User: A glutamate on a helix of the target, a DUF2452 domain-containing protein from Hydrotalea, lies against my nanobody's CDR2 loop.

Target: MSVLPYASSVGSVVIQPTKQGMIKHKALTAMEEQTNMQLEQIKQQIELLARQAQEIRKRRELSLMIYDAQINFKPQIGQVYYLYEKKDGNYLLSLVAPKEWAGSGPFKQFLASVQLLTDHTWVEVA

Starting nanobody: EVQLVESGGGVVQPGGSLRLSCAASGFTLSDYVMYWYRQAAGIERELIASISFYGSTKYVDSVKGRFTISRDNSENTMYLQMNSLRAEDTGLYYCASDRGLSPPPSADSMDYWGQGTLVTVSS

This is the structural model for those sequences.
Amino acid sequence: MSVLPYASSVGSVVIQPTKQGMIKHKALTAMEEQTNMQLEQIKQQIELLARQAQEIRKRRELSLMIYDAQINFKPQIGQVYYLYEKKDGNYLLSLVAPKEWAGSGPFKQFLASVQLLTDHTWVEVA
Amino acid sequence: EVQLVESGGGVVQPGGSLRLSCAASGFTLSDYVMYWYRQAAGIERELIASISFYGSTKYVDSVKGRFTISRDNSENTMYLQMNSLRAEDTGLYYCASDRGLSPPPSADSMDYWGQGTLVTVSS
């Protein structure tokens, strides 16, 4: 056992990380990256499903509003109509787009452009 | 980041009026169901009004005819017009939102909450 050896330059060997410790660290880092990628993919799928469910709820709300609306015509499947809130707070479904009214029209506000689908539900259209 | 910020609270005499605002940032307000809750001292939060995706509204009986919920999508802001205020309307007023996936709403399942604005009705 050398107390003050020329082998004190062997201190570089003593302070170097072990080969096994470096391999373990790289494997842990790779595992963390892979699991983070998998979690991110699942988060994206959850958000997509939540958006799809939200669209179903929006369609139901819209259909219930139109059911309660004043309609002075027989709606045709595939035709676009315009849903308004009247000044008295009741709803009106009209063939006349917001830009087509002379002046302000009979309504408090425009709510949505809507289309009747073949399953007899209503959806918002752009 | 998502924020809901209430404003417009204050002290008012019985029979008076206040208009509360809830400004949303970080999400589009019309994609959510928006709610007003209130909390009196020592009582659980109470849902008092909601406005849904296309402007459909609901109210608890104690505020019907006195309170009006509305929103301005261009300002991304919801409002509560409170008229004919009573002493029992005193409390903290919160706005909240969820995606409307599981009606009826539950305070425990809201996606976002504001910090609240104090309304005091006293003579």

Advisor: That is target Glu61, numbering each chain sequentially rather than by an antibody scheme. All structures and binding outcomes here are computed, not measured. Each variant edits the template, the best nanobody so far, and is compared with it.

User: Binder Phe53 in CDR2 rests against target Gln54, Arg57, Lys58 and Glu61. What does Phe53 to His do?

Advisor: It is predicted to weaken binding, and no reliable pose emerges. The smaller, more polar ring probably covers those long side chains less well.

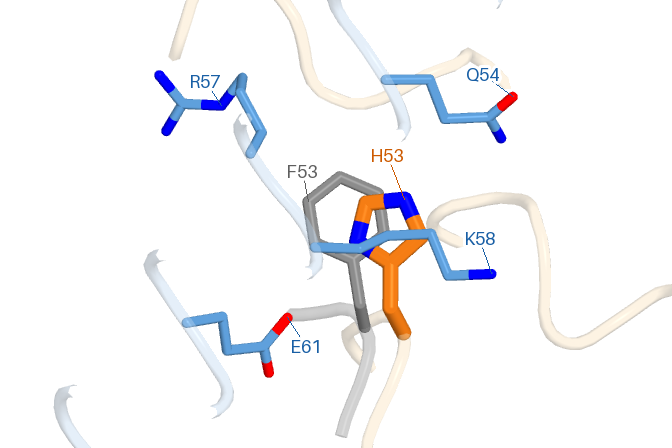
Phe53 to His, with the old side chain gray, the new one orange, and target Gln54, Arg57, Lys58 and Glu61 blue. Each close-up shows one of several predicted models, with close polar atoms joined by dashes; a bond that most other predictions lack is treated as absent in the text.

User: What about Tyr54 to Leu with Leu101 to Val? Tyr54 contacts target Lys58, Glu61, Leu62, Met65 and Ala112 and hydrogen-bonds to Glu124; Leu101, in CDR3, meets target Ala53 and Gln54.

Advisor: This variant is a poorer predicted binder, with uncertain placement. Leucine lacks tyrosine's reach and hydroxyl, though either edit could be responsible.

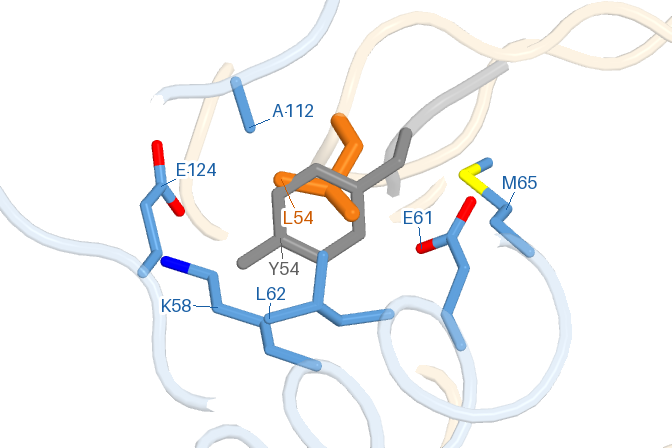
Tyr54 to Leu among target Lys58, Glu61, Leu62, Met65, Ala112 and Glu124.

User: And Ser52 to Arg with Gly100 to Gln? Ser52 hydrogen-bonds to target Glu61, and Gly100 has a backbone bond with target Arg57.

Advisor: Predicted affinity is about unchanged, so the template stays. Gln100 keeps the backbone bond. Arg52 forms a salt bridge with Glu61 but approaches the positive Arg57, so attraction and repulsion may cancel.

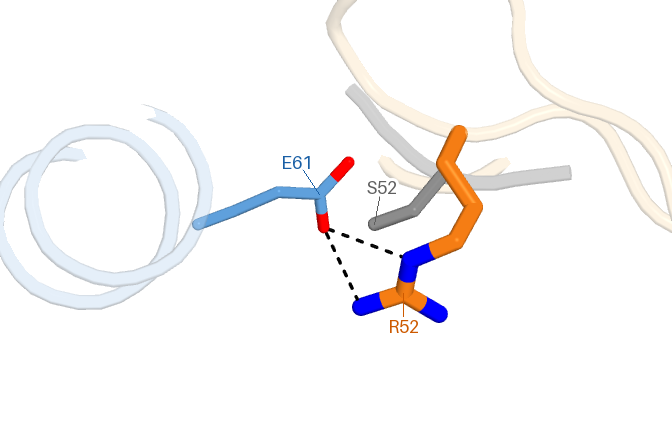
Ser52 to Arg beside target Glu61.

User: Suppose both rings against target Lys58 and Glu61 change: Phe53 to Tyr and Tyr54 to Ile.

Advisor: The pair scores below the template and has no dependable pose. The added hydroxyl at 53 or the missing ring at 54 could each disturb the fit.

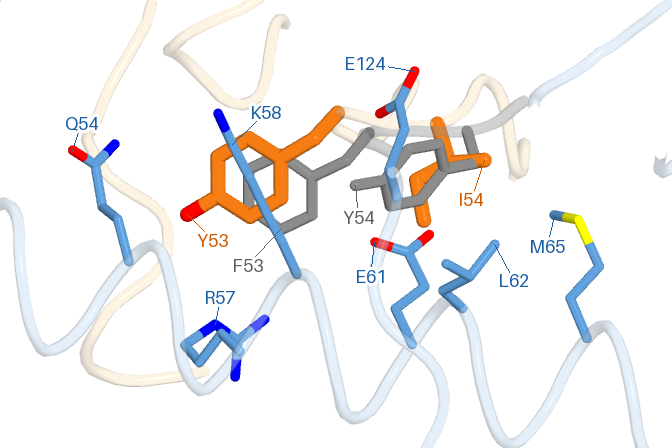
Phe53 to Tyr and Tyr54 to Ile near target Arg57, Lys58, Glu61 and Glu124.

User: Binder Tyr32, in CDR1, only grazes target Gln54. What if Tyr32 to Asp accompanies Phe53 to Trp, at the ring lying along the helix?

Advisor: Predicted affinity is lower. The complex is too uncertain to interpret, but tryptophan may be too bulky, or aspartate's charge unwelcome.

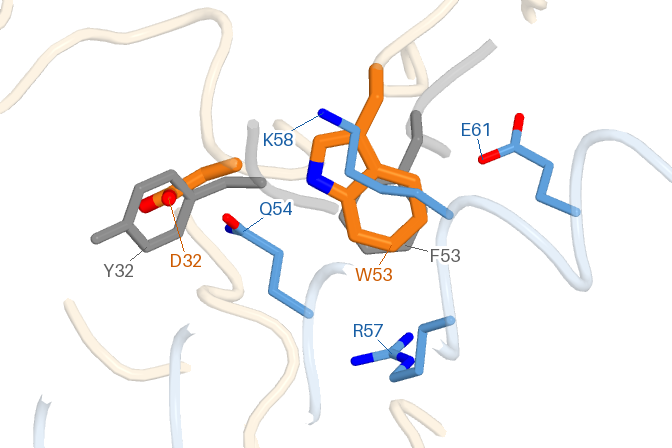
Tyr32 to Asp and Phe53 to Trp beside target Gln54, Arg57, Lys58 and Glu61.

User: How about Tyr54 to Leu with Gly100 to Ile, at the residues bonded to target Glu124 and Arg57 respectively?

Advisor: It comes out behind in the prediction, without a settled pose. Leucine cannot supply tyrosine's side-chain hydrogen bond, and isoleucine might restrict the loop.

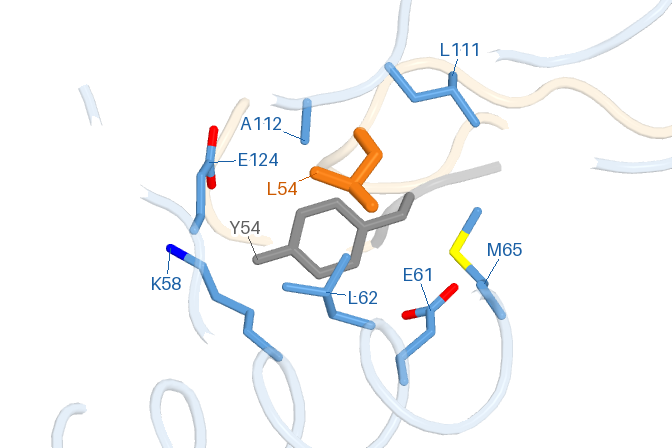
Tyr54 to Leu near target Leu62, Met65, Leu111, Ala112 and Glu124.

User: And Tyr54 to Leu with Asp31 to Ile? Asp31 has a salt bridge to target Lys58 and a backbone bond with Gln54.

Advisor: These edits are predicted to weaken binding, and the pose is unresolved. Isoleucine cannot form that bridge. Every variant carrying Leu54 falls behind, which casts suspicion on it without isolating it.

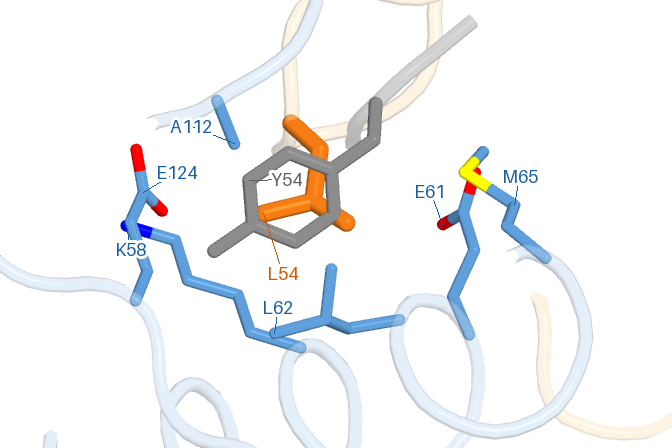
Tyr54 to Leu facing target Lys58, Glu61, Leu62, Met65 and Glu124.

User: Binder Ser56 lies against target Glu61, and Pro103 against target Arg57. What of Ser56 to Ile with Pro103 to Glu?

Advisor: This is a better predicted binder and becomes the template. Ile56 reaches target Met65 as well as Glu61, while Glu103 forms a salt bridge with Arg57. Added hydrophobic contact and complementary charge may both contribute.

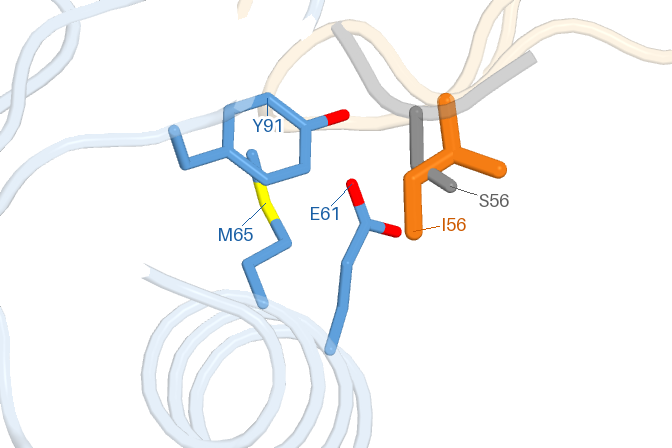
Ser56 to Ile beside target Glu61, Met65 and Tyr91.

User: What about Tyr32 to Thr with Phe53 to Asn? The tyrosine brushes target Gln54 in the starting design, and the phenylalanine covers the helix around Lys58.

Advisor: The variant scores above the template, so both edits carry forward. Thr32 hydrogen-bonds to target Gln54 and Arg57. Asn53 keeps the Lys58 contact and a backbone bond with Glu61, but covers less helix. Elsewhere, binder Gly55 gains a backbone bond with target Gln109, while Asp31 loses its bridge. A smaller residue at 32 may let the loops settle differently.

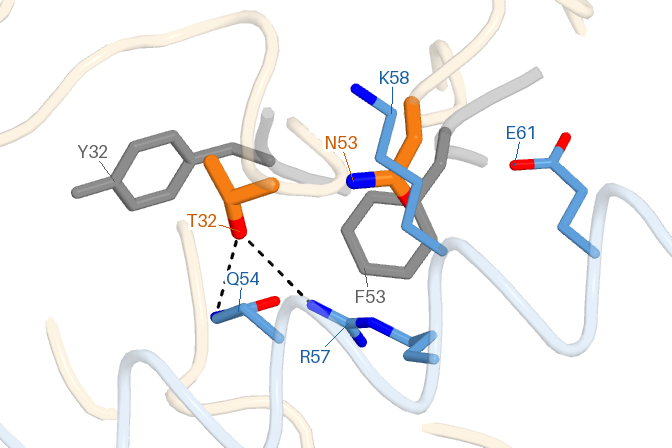
Tyr32 to Thr and Phe53 to Asn with target Gln54, Arg57, Lys58 and Glu61.

User: Binder Asp31 now skims target Gln54, and Gly100 skims target Ala53, Gln54 and Arg57. How does Asp31 to Gly with Gly100 to Ser fare?

Advisor: Its predicted affinity is lower. Gly31 makes no lasting contact, and Ser100 has a backbone bond with Arg57. Binder Thr32 loses its bond to Gln54, and Val33 its contact with Arg57, so the rearrangement may cost more than it adds.

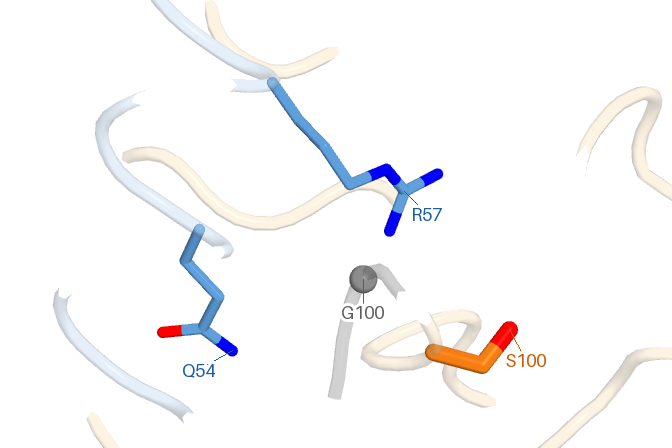
Gly100 to Ser near target Gln54 and Arg57.

User: What does Tyr54 to Arg do alone? The tyrosine still lies against target Leu62, Met65 and Ala112, bonded to Glu124.

Advisor: It is predicted to weaken binding greatly, leaving no credible pose. Despite the nearby glutamates, this partly hydrophobic patch seems to suit a ring much better than a flexible, charged chain.

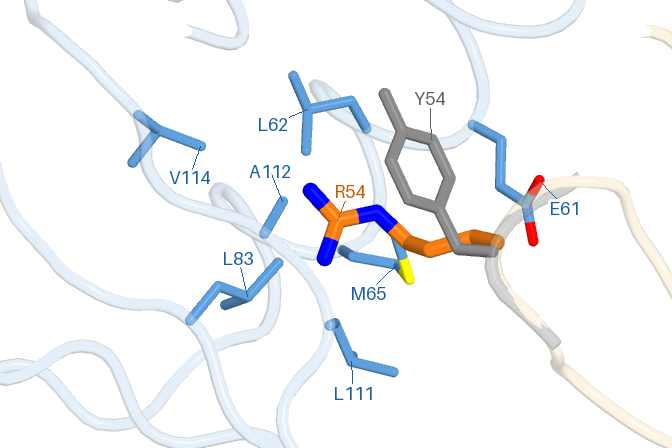
Tyr54 to Arg, laid onto the template's pose, among target Glu61, Leu62, Met65, Leu111 and Ala112.

User: And Asp98 to Arg with Gly100 to Tyr? Asp98 has a salt bridge to target Arg57 and a backbone bond with Gln54; Gly100 hardly meets the helix.

Advisor: That comes out far behind in the prediction, with no trustworthy placement. Reversing the charge probably repels Arg57, and tyrosine may crowd the helix, but their shares cannot be separated.

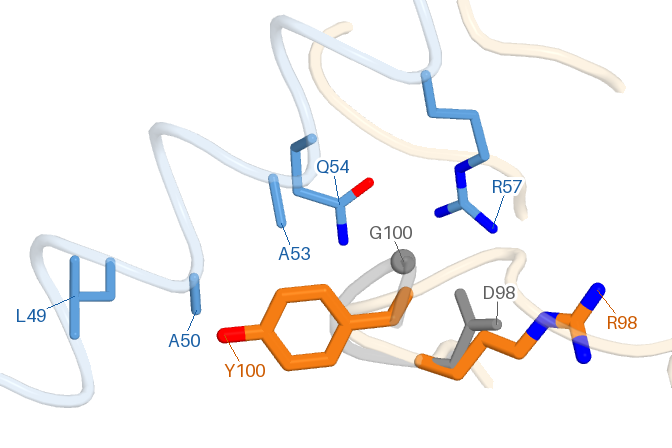
Asp98 to Arg and Gly100 to Tyr, laid onto the template's pose, near target Ala50, Ala53, Gln54 and Arg57.

User: Binder Asn53 touches target Lys58 and has its backbone bond with Glu61. What about Asn53 to Phe?

Advisor: This edit is predicted to strengthen binding and joins the template. The ring spans target Gln54, Arg57, Lys58 and Glu61, probably shielding their nonpolar stems. The earlier paired gain therefore points to Tyr32 to Thr, now the only difference from the template that preceded that pair.

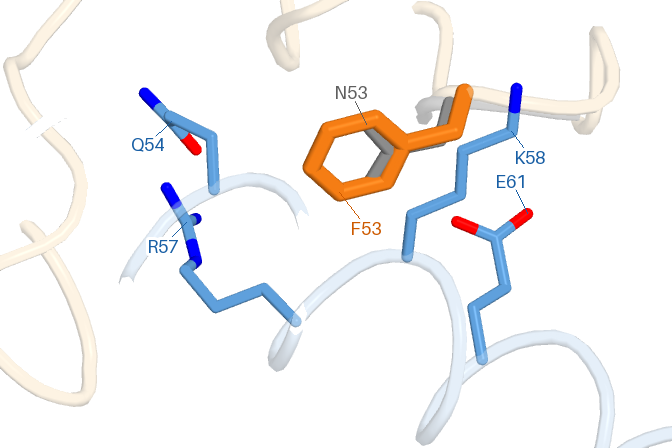
Asn53 to Phe against target Gln54, Arg57, Lys58 and Glu61.

User: How about Asp31 to Ala with Ile56 to Ser? Asp31 grazes target Gln54, while Ile56 now nestles among target Met65, Glu85, Tyr91 and Leu111.

Advisor: It is a poorer predicted binder. Ala31 remains marginal, Ser56 only brushes target Glu61 and Tyr91, and binder Gly55 loses its bond with Gln109. Lost hydrophobic packing at 56 is the likelier cause.

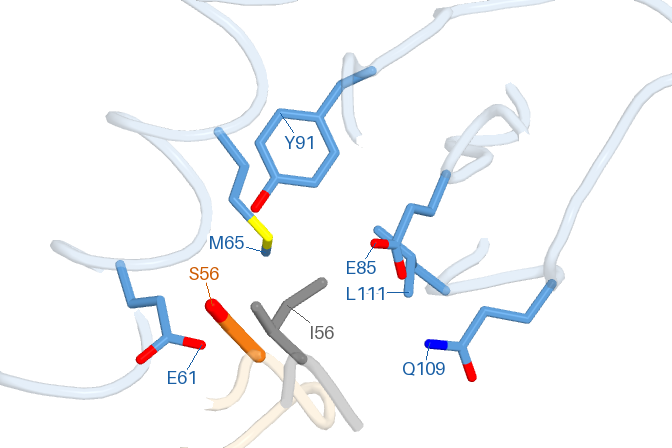
Ile56 to Ser amid target Glu61, Met65, Glu85, Tyr91, Gln109 and Leu111.

User: Binder Arg99 contacts target Ala50 and has a backbone bond with Gln54; Glu103 pairs with target Arg57 and Arg60. What follows from Arg99 to Asn with Glu103 to Leu?

Advisor: The variant scores below the template. Asn99 retains the Ala50 contact but not the backbone bond, and Leu103 scarcely reaches Arg57. Losing the salt bridges plausibly matters, though neither edit is isolated.

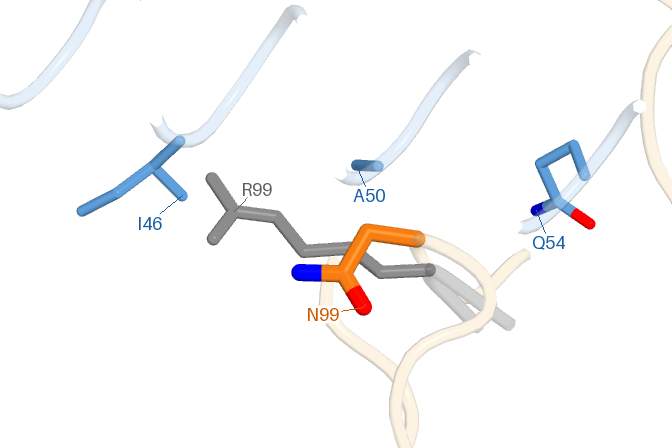
Arg99 to Asn beside target Ile46, Ala50 and Gln54.

User: And Thr32 to Leu with Ile56 to Arg? Thr32 now touches target Gln54 only lightly, and Ile56 occupies the patch around target Met65 and Leu111.

Advisor: Predicted affinity is lower. Leu32 leans on Gln54, but Arg56 keeps only Met65 from that patch, and the bond between binder Gly55 and target Gln109 disappears. A long, charged side chain probably fits there less well than isoleucine.

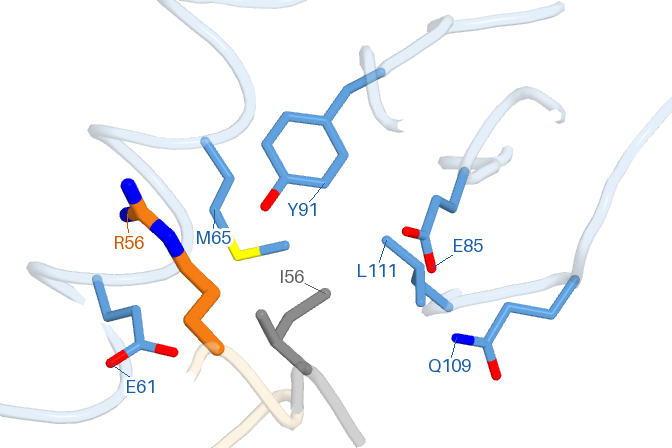
Ile56 to Arg amid target Glu61, Met65, Glu85, Tyr91, Gln109 and Leu111.

User: Which design ranks highest overall?

Advisor: The one carrying Tyr32 to Thr, Ser56 to Ile and Pro103 to Glu. It is a far better predicted binder than the start, with moderate confidence in its modelled interface.

Its sequence: EVQLVESGGGVVQPGGSLRLSCAASGFTLSDTVMYWYRQAAGIERELIASISFYGITKYVDSVKGRFTISRDNSENTMYLQMNSLRAEDTGLYYCASDRGLSEPPSADSMDYWGQGTLVTVSS

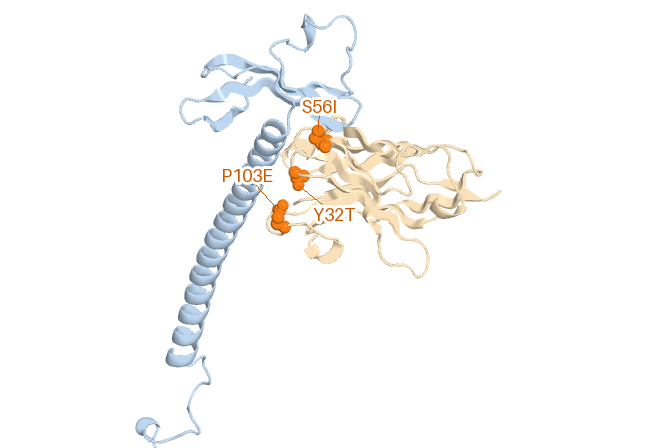
The final complex, with the target pale blue, the binder pale orange, and side chains that differ from the start as orange spheres.

User: So what does this target want from a binder?

Advisor: In CDR2, the predictions favor phenylalanine at 53 across the helix, tyrosine at 54 reaching target Leu62, Met65 and Glu124, and hydrophobic isoleucine at 56 against target Met65, Tyr91 and Leu111. Binder Ser52, Gly55 and Thr57 add hydrogen bonds with target Glu61, Gln109 and Lys108 respectively.

In CDR3, they favor acidic side chains, Asp98 facing target Arg57 and Glu103 facing both Arg57 and Arg60. In CDR1, threonine is preferred to tyrosine at 32, though its faint final contact does not explain why.

They argue against replacing either CDR2 ring and, less certainly because the edits come in pairs, against serine or arginine at 56 and the removal of either of those CDR3 acids.